An aspartate on a target loop, two residues past an arginine and just ahead of a short hydrophobic strand, lies where both chains of this antibody Fv meet their target, ribosomal RNA large subunit methyltransferase H from Synergistales.

Target sequence: MSRGPGQTWVQLKLVILSVGRPKSPLYKNGIEEYHRRIGSCVQFQWQPVRSSGGKSSEASLREEGAAILKKINDRDFLALLDNSGDRFTSEGFSRWLFERLRSTSGRVILCVGGPFGVSRAVKARADVMVSLSPMTLTHDMSLLVLFEQVYRAIAIEKGTGYHH

Starting antibody: VH: QVQLQQPGAELVKPGASVKLSCKASGYTFTSYPINWVKQRPGQGLEWIGNIYPEDDEINYNEKFKRKATLTVDTSSSTAYMQLSSLTSDDSAVYYCVRTSGGPFILSYWGQGTLVTVSA VL: DIVMTQAAPSVSVTPGESVSISCRSSKSLLGSNGLTQLYWFLQRPGQSPQLLIYRVSNRQSGVPDRFSGSGSGTAFTLRISRVEAEDVGVYYCLQGLDGTGTFGAGTKLELK

Predicted structure:
């Protein structure tokens, strides 16, 4: 096994955990494109969990929270995507993400909650909350933006021309 | 950038009350609990309690339940701790602390307010 | 009430060597949610406390990898390898079980 920087990057484990899947082909196709690009660079998985069929916000948060927590191991680093979380420039997000990937013994999990956000139980497990935008975005848009920003973070770290 | 701004010092008389402020900026105030920590000169840390601004849930260390009162003003993004019936034992630095995730991941510390109780 | 005990009030170490700081709790810190609620802080002279380790073994962002935490149940250890002058200060453990917190009394790290 090579010890070069490229080999080290293949061993970095990243997960995007989402409540549900995108419904529109526009978002689905965009996410799949960035999924492929990310996967060529790091050990990457996208793990949707079942969105709640429940109608109340409390019931939905409880069901979705249980599903999220079931996917998370004790050694995983959990970042929750929330517009009130910590904000970054693209360069700052890249530095933060790769610091986490290199220092975490488990996986780094970036989690997008459902339409009502995430339960307090999920927040209690979280290592950090991060924001992609101070503006409110739809679930599908947030997920697409997350995929694109993860790929951009990789491109910055590698020094490719994707980020200007 | 997350900042918690505390006054540097308060000089108060025994038996009085003081209300310490912690002005938060650089994040959405209602999204994280605020913790309060006491440190007497040359001594260790004591957790006083925390408050969740989103619903005013408060958790106190039993030792401080009758000494400290935690409140928030969400319109000014400010947390407060009132200390009552001050004695020399209350002379200490008081820190406000915001979490970065779960309620005891105490990541962002104010600089502390030195309370001096003196006749 | 959970009692947190740091049996050593101070430790001395030669720069470049390793040291361990112990913390014990009067009951298990494993919560019903499966998370063990033990935290480590450093307070350098004249500074606010700084979080080092959360939930036993997770290193806070910006903390060097020569700091590591371990333990389970009621017994926990902070290990500092290759101790440097900037590591001088007081180390506190904190329990966070059931929504309330308790600090240990602290262990001062001094250089020989």
């Amino acid at each position: 096994m090579s010890r070069g920087p490229g080999q080290t990057w293949v061993q970095l484990k990243l997960v995007i955990l989402s409540v549900g899947r995108p419904k529109s082909p526009l978002y689905k196709n965009g996410i799949e494109e960035y999924h492929r690009r990310i996967g060529s660079c790091v050990q990457f998985q996208w793990q949707p969990v079942r969105s709640s069929g429940g109608k109340s916000s409390e019931a939905s948060l409880r069901e979705e929270g249980a599903a999220i927590l079931k996917k998370i191991n004790d050694r995983d680093f959990l970042a929750l995507l929330d517009n009130s979380g910590d904000r970054f420039t693209s360069e700052g997000f890249s530095r933060w993400l790769f610091e986490r990937l290199r220092s975490t013994s488990g996986r780094v999990i970036l989690c997008v909650g459902g339409p009502f956000g995430v339960s307090r139980a999920v927040k209690a497990r979280a290592d950090v909350m991060v924001s992609l935008s101070p503006m409110t975005l739809t679930h599908d848009m947030s997920l697409l933006v997350l995929f694109e920003q993860v790929y951009r973070a990789i491109a910055i770290e590698k020094g490719t021309g994707y980020h200007h | 950038q997350v900042q918690l701004q505390q006054p540097g010092a308060e000089l108060v008389k025994p038996g009085a009350s003081v209300k310490l402020s912690c002005k938060a900026s650089g994040y959405t105030f209602t999204s994280y609990p605020i913790n309060w920590v006491k440190q007497r000169p040359g001594q260790g840390l004591e957790w006083i309690g925390n408050i969740y601004p989103e619903d005013d849930e408060i958790n106190y260390n039993e030792k401080f339940k009758r000494k400290a009162t935690l409140t928030v003003d969400t319109s000014s993004s400010t947390a407060y701790m009132q200390l009552s019936s001050l004695t020399s034992d209350d002379s200490a630095v008081y820190y406000c602390v915001r979490t970065s995730g779960g309620p005891f991941i105490l990541s962002y510390w104010g600089q502390g307010t030195l309370v001096t109780v003196s006749a | 009430d959970i009692v947190m005990t740091q049996a050593a009030p101070s430790v001395s170490v030669t720069p470049g060597e390793s040291v361990s700081i112990s913390c014990r709790s009067s009951k298990s810190l494993l919560g019903s949610n499966g998370l063990t609620q033990l935290y480590w802080f450093l307070q350098r002279p004249g500074q606010s406390p700084q979080l080092l380790i959360y939930r036993v073994s997770n290193r806070q962002s910006g903390v060097p990898d020569r700091f590591s935490g371990s333990g389970s149940g009621t017994a926990f250890t902070l290990r500092i390898s290759r101790v440097e002058a900037e590591d001088v200060g007081v180390y506190y453990c904190l329990q966070g079980l059931d929504g309330t917190g308790t600090f240990g009394a602290g262990t001062k790290l001094e250089l020989k």

The prefixes H: and L: mark the antibody's heavy and light chains, each numbered sequentially, and unprefixed residues belong to the target. Every structure and effect on binding here is a prediction model's judgment of the interface, not a measurement.

That aspartate, Asp127, starts with a salt bridge to L:Arg55 and a hydrogen bond to L:Tyr54. CDR-H3 runs alongside it, CDR-H2 surrounds Arg120 with acidic side chains, and CDR-H1 meets Ser84 and Met129. Each mutant is made from, and compared with, the best design so far, called the baseline.

## Mutant 1

Problem: What does H:D55E/H:S100Y do to the starting design?

Solution: Predicted affinity decreases sharply. H:Asp55 formed a salt bridge with Arg120, and H:Ser100 paired its backbone with that of Met129, but the mutant cannot be placed reliably. Tyrosine may crowd CDR-H3, though neither swap is isolated.

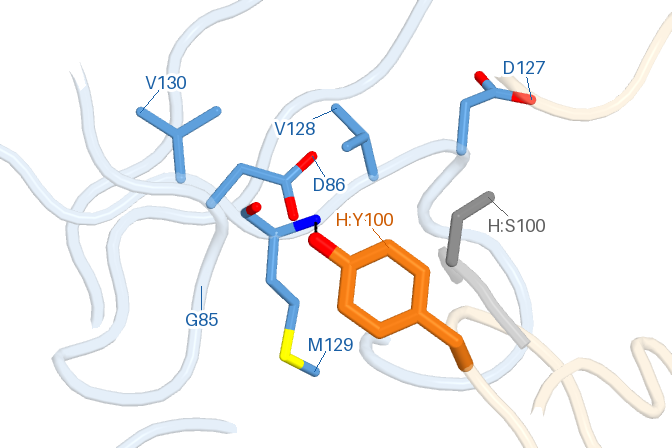
H:S100Y near Asp86, Asp127 and Met129, with the old side chain gray, the new one orange and target residues blue. Dashes in these pictures mark polar contacts in a single prediction; the text counts only contacts that most of the models share.

## Mutant 2

Problem: How does H:G101V, in CDR-H3, fare?

Solution: It scores above the baseline and replaces it. Glycine only grazed Lys123, Ala126, Asp127 and Val128, whereas valine packs against these and Met129. Filling this space with a compact hydrophobic group apparently outweighs losing hydrogen bonds from H:Ser100, H:Gly102 and H:Tyr108. L:Arg55 also gains a hydrogen bond to the Ala126 backbone.

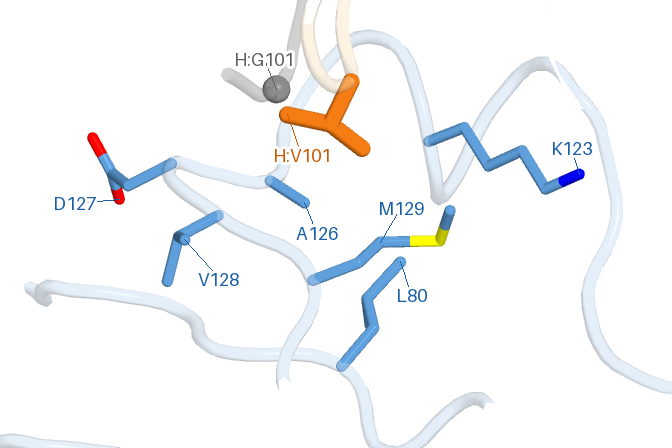
H:G101V among Leu80, Lys123 and Ala126 through Met129.

## Mutant 3

Problem: What happens next door with H:S100L?

Solution: The mutant is far less likely to bind, by the model. H:Ser100 has no lasting target contact in this baseline, yet leucine leaves the binding mode uncertain. The loop may need a small residue here to hold its shape.

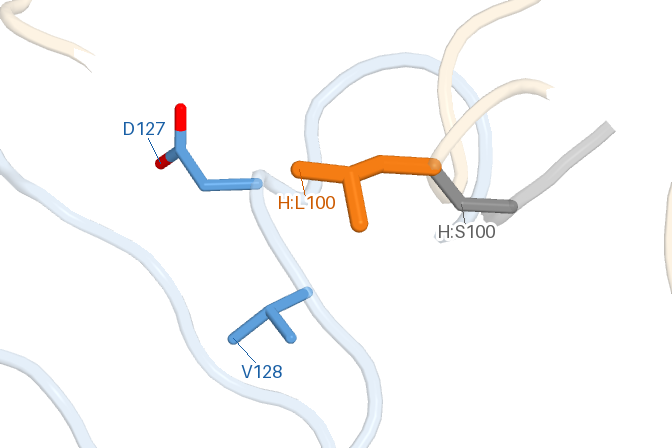
H:S100L beside Asp127 and Val128.

## Mutant 4

Problem: Where does H:Y108H/L:G34T stand?

Solution: It scores about level with the baseline, which stays. H:Tyr108 in CDR-H3 merely brushes Asp86, and histidine makes no stable contact. Neither L:Gly34 nor its replacement in CDR-L1 engages the target, so both positions look peripheral.

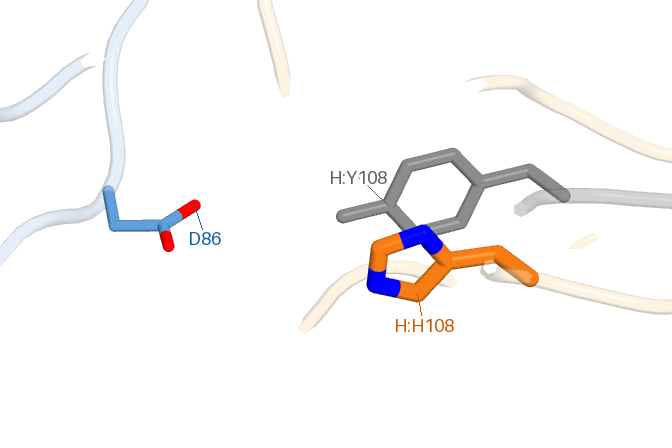
H:Y108H near Asp86.

## Mutant 5

Problem: What follows from L:L35Y/L:R55M?

Solution: Predicted affinity decreases greatly, and no dependable complex emerges. L:Leu35 in CDR-L1 rested against Arg125, while L:Arg55 in CDR-L2 paired with Asp127 and hydrogen-bonded to the backbone of Arg125 and Ala126. Methionine cannot supply those polar interactions, although the bulkier tyrosine could also contribute.

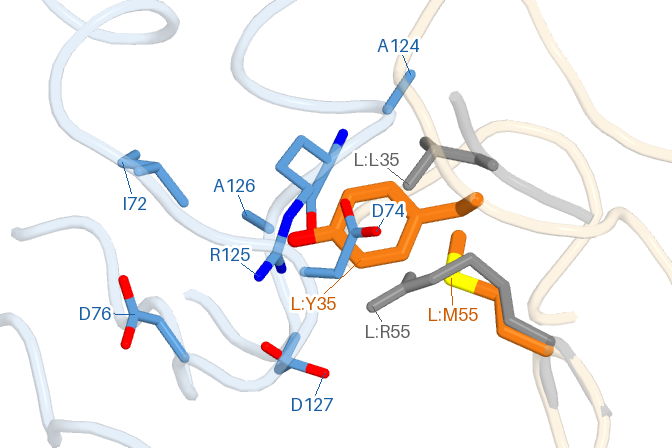
L:L35Y/L:R55M overlaid on the baseline pose, near Asp74, Arg125 and Asp127.

## Mutant 6

Problem: How does H:Y32S/L:L35E compare?

Solution: It scores far below the baseline, with its placement unresolved. H:Tyr32 in CDR-H1 lay against Met129 and hydrogen-bonded to the Ser84 backbone, a reach that serine lacks. Glutamate might seem to suit Arg125, but it sacrifices leucine's nonpolar packing there. Either loss could matter.

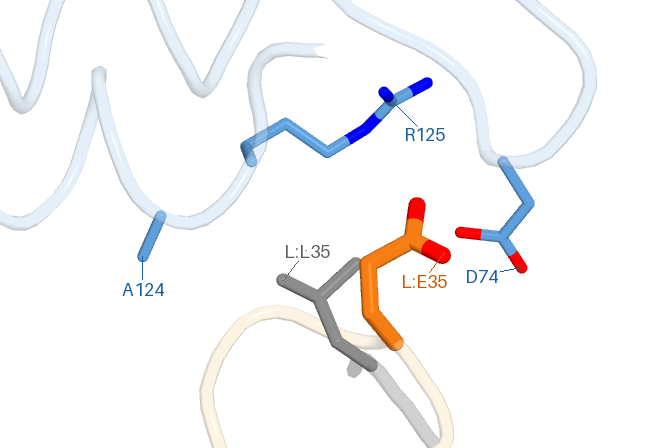
L:L35E overlaid on the baseline pose, beside Asp74, Ala124 and Arg125.

## Mutant 7

Problem: What is the effect of H:E54L in CDR-H2?

Solution: Binding becomes much less likely, by the model. H:Glu54 only skims Arg120 in this baseline, so contacts do not explain why the mutant finds no convincing fit. An acidic, water-friendly residue may suit the surroundings of Arg120 better than leucine.

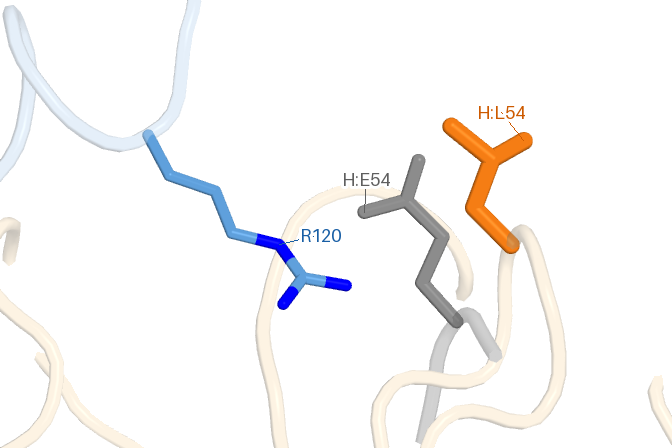
H:E54L next to Arg120.

## Mutant 8

Problem: What comes of H:S31F/H:Y52F/L:G34A/L:R55S?

Solution: Predicted affinity decreases steeply, and the docking is uncertain. Phenylalanine lacks the hydroxyl of H:Ser31, which hydrogen-bonded to Ser84, and serine cannot replace the charge of L:Arg55 at Asp127. The other swaps look milder, keeping a ring where H:Tyr52 met Arg120 and altering the noncontacting L:Gly34, but none is isolated.

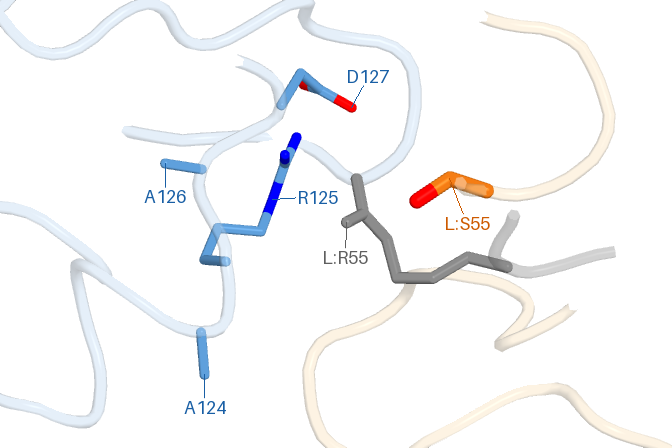
L:R55S alongside Ala124 through Asp127.

## Mutant 9

Problem: How does H:V101F/L:L35E/L:Y54R/L:R55Q score?

Solution: It scores far below the baseline and has no trustworthy pose. The swaps alter the valine's packing, the leucine against Arg125, and the tyrosine and arginine holding Asp127. Phenylalanine may be too large and glutamine cannot form a salt bridge, but the causes are entangled.

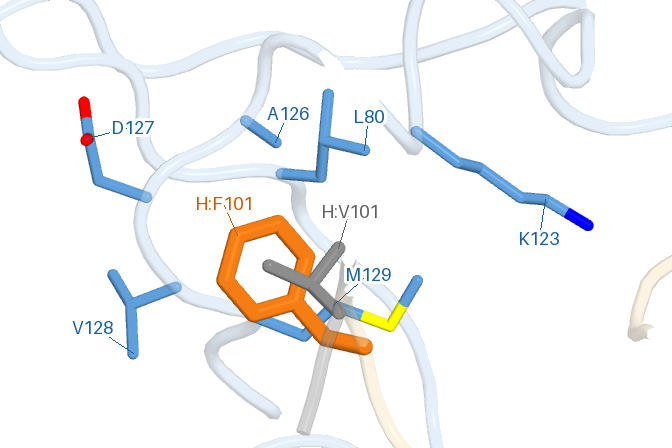
H:V101F amid Leu80, Lys123, Val128 and Met129.

## Mutant 10

Problem: What does L:L35M/L:N58F/L:L97T/L:G99S change?

Solution: Predicted affinity increases, and all four swaps enter the baseline. L:Asn58 in CDR-L2 hardly reached Asp127, whereas phenylalanine packs against Asp76 and Phe77. L:Met35 preserves the Arg125 contact, and the CDR-L3 swaps make no consistent contact.

Nearby, L:Arg55 trades hydrogen bonds to the Arg125 and Ala126 backbone for a hydrogen bond and salt bridge with Asp74. H:Ile105 settles against Asp127, which loses its hydrogen bond to L:Tyr54. The aromatic packing is a plausible contributor, though untested alone.

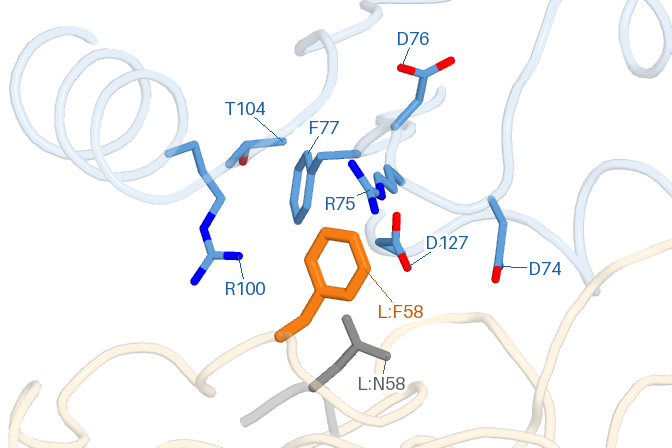
L:N58F near Asp76, Phe77, Arg100 and Asp127.

## Mutant 11

Problem: How does H:S100L behave on this new baseline?

Solution: The mutant is again far less likely to bind, by the model. Serine grazed Asp127, and leucine only grazes Asp127 and Met129. Such faint contacts do not account for the drop, which may instead reflect strain within CDR-H3.

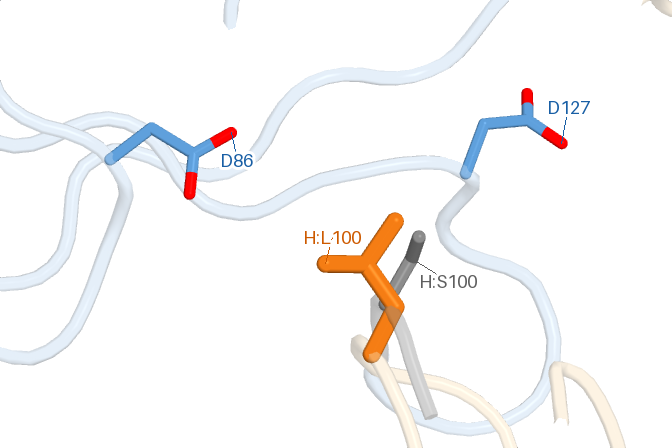
H:S100L near Asp86 and Asp127.

## Mutant 12

Problem: What about H:S100I/L:R55N?

Solution: It scores far below the baseline, without a settled binding mode. Isoleucine adds bulk where serine lightly touched Asp127. Short, neutral asparagine cannot reproduce the arginine's salt bridges to Asp74 and Asp127. Either swap might suffice.

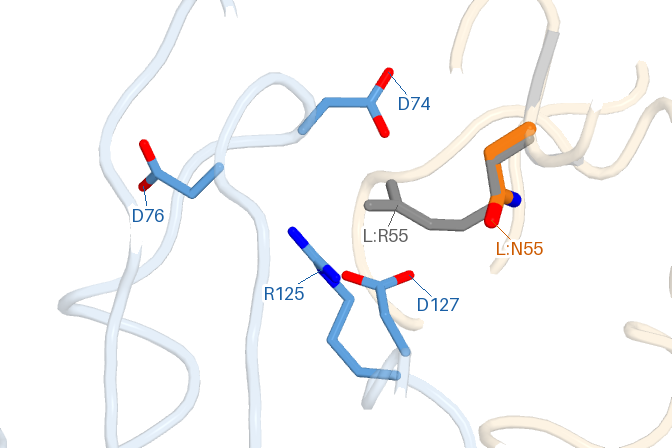
L:R55N overlaid on the baseline pose, among Asp74, Asp76, Arg125 and Asp127.

## Mutant 13

Problem: Where does H:Y32K/H:V101A/L:T36V/L:Y54E land?

Solution: Predicted affinity decreases by a wide margin, and no reliable pose remains. Lysine removes the ring against Met129, and alanine trims the valine's packing surface. L:Thr36 scarcely met Asp74, while L:Tyr54 hydrogen-bonded to Arg100 and lay against Asp127, which could repel glutamate. Their separate effects are unknown.

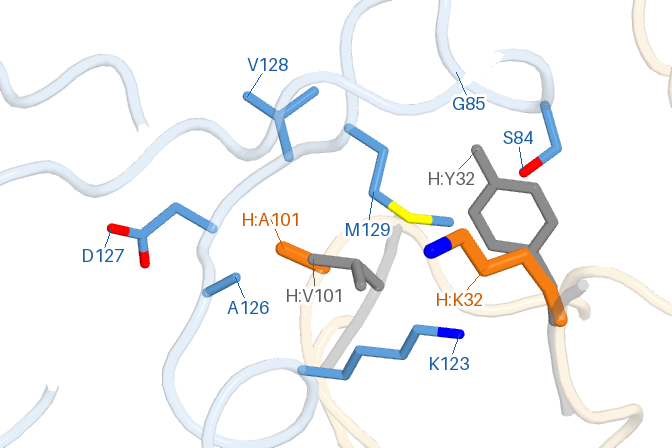
H:Y32K/H:V101A overlaid on the baseline pose, near Ser84, Lys123, Asp127 and Met129.

## Mutant 14

Problem: What results from H:D55E/H:V101W/H:Y108H/L:R59H?

Solution: Binding is much less likely, by the model, and the complex is poorly defined. Tryptophan may overfill the valine's niche, while H:Y108H looked harmless in mutant 4. However, the H:Asp55 salt bridge to Arg120 and the L:Arg59 backbone hydrogen bond to Arg100 could also be disturbed.

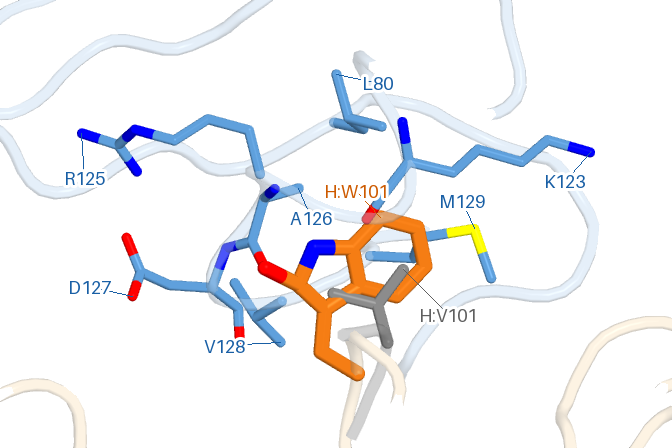
H:V101W among Leu80, Lys123 and Arg125 through Met129.

## Mutant 15

Problem: How does H:I34M/L:L30V fare?

Solution: It scores above the baseline, and both swaps are kept. Neither position holds a target contact before or after, so contacts offer no explanation. These hydrophobic swaps may adjust how CDR-H1 and CDR-L1 are supported.

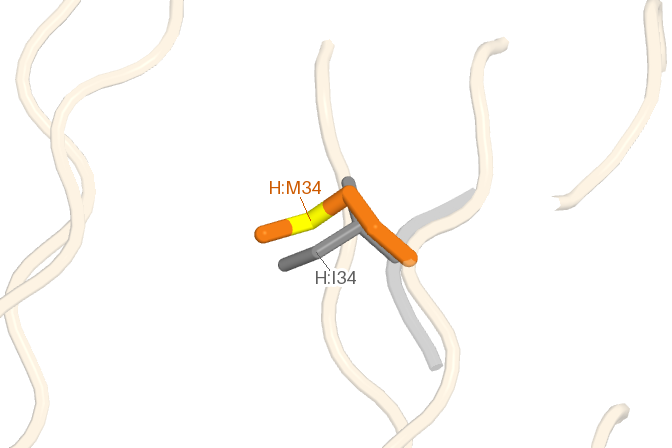
H:I34M, with no target residue close enough to draw.

## Mutant 16

Problem: What does H:D55G/L:Y54G do?

Solution: Predicted affinity increases, and the mutant becomes the baseline. H:Gly55 only brushes Arg120, where aspartate formed a salt bridge, and L:Gly54 in the framework gives up tyrosine's contacts with Arg100 and Asp127. H:Glu54 exchanges its salt bridge to Arg120 for a hydrogen bond from its own backbone. Ser84 gains a hydrogen bond with H:Tyr32 but loses H:Thr28 and H:Ser31. These changes do not readily explain the gain, though glycine may let the chains settle more comfortably.

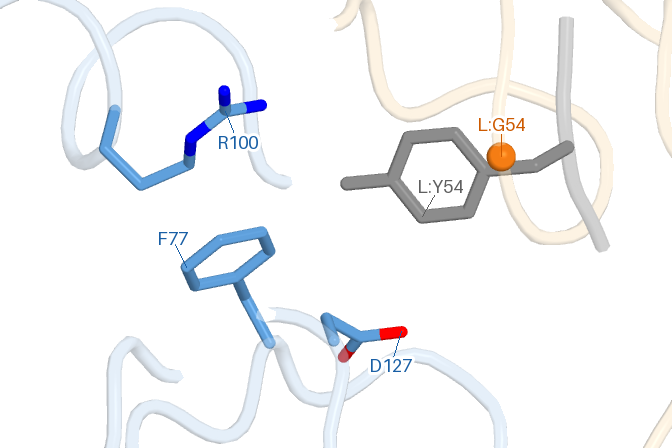
L:Y54G near Phe77, Arg100 and Asp127.

## What the target wants

Mutant 16 is the best design overall and scores far above the start.

Final antibody: VH: QVQLQQPGAELVKPGASVKLSCKASGYTFTSYPMNWVKQRPGQGLEWIGNIYPEGDEINYNEKFKRKATLTVDTSSSTAYMQLSSLTSDDSAVYYCVRTSVGPFILSYWGQGTLVTVSA VL: DIVMTQAAPSVSVTPGESVSISCRSSKSLVGSNGMTQLYWFLQRPGQSPQLLIGRVSFRQSGVPDRFSGSGSGTAFTLRISRVEAEDVGVYYCLQGTDSTGTFGAGTKLELK

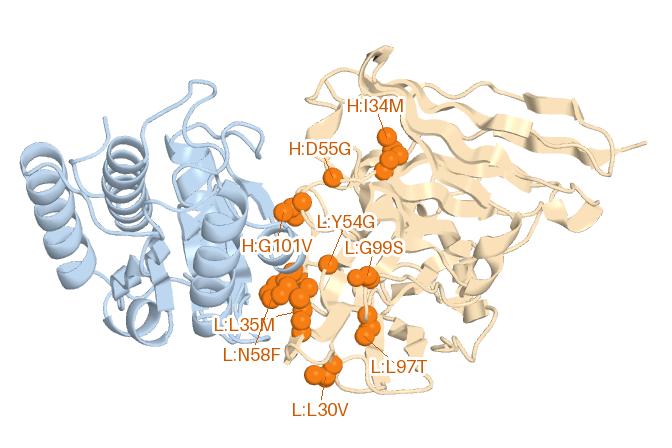
The final complex, with the target pale blue, the antibody pale orange and side chains that differ from the start as orange spheres.

The predictions favor a compact hydrophobic residue against Lys123 and Ala126 through Met129. H:Val101 is the only gain traced to a single swap, and mutants carrying alanine, phenylalanine or tryptophan there score far lower, always alongside other swaps. Nearby, H:Gly102 hydrogen-bonds to the Lys123 backbone, H:Pro103 meets Ala124 and H:Ile105 meets Asp127.

On the light chain, they favor positively charged L:Arg55 between Asp74 and Asp127, despite nearby Arg125. Every mutant replacing it scores far lower, although none does so alone. The favored design also has aromatic L:Phe58 against Phe77, flexible, nonpolar L:Met35 against Ala124 and Arg125, and hydrogen bonds from L:Thr36 to Asp74 and from the L:Arg59 backbone to Arg100.

On the heavy chain, aromatic H:Tyr32 spans Ser84 and Met129, while H:Tyr52 and the acidic H:Glu54 and H:Glu57 surround Arg120. The model argues most directly against leucine in place of H:Ser100 or H:Glu54, which suggests keeping the first small and the second polar. It does not reward every visible contact, since it prefers the pair H:Gly55 and L:Gly54 to the better-connected residues they replace.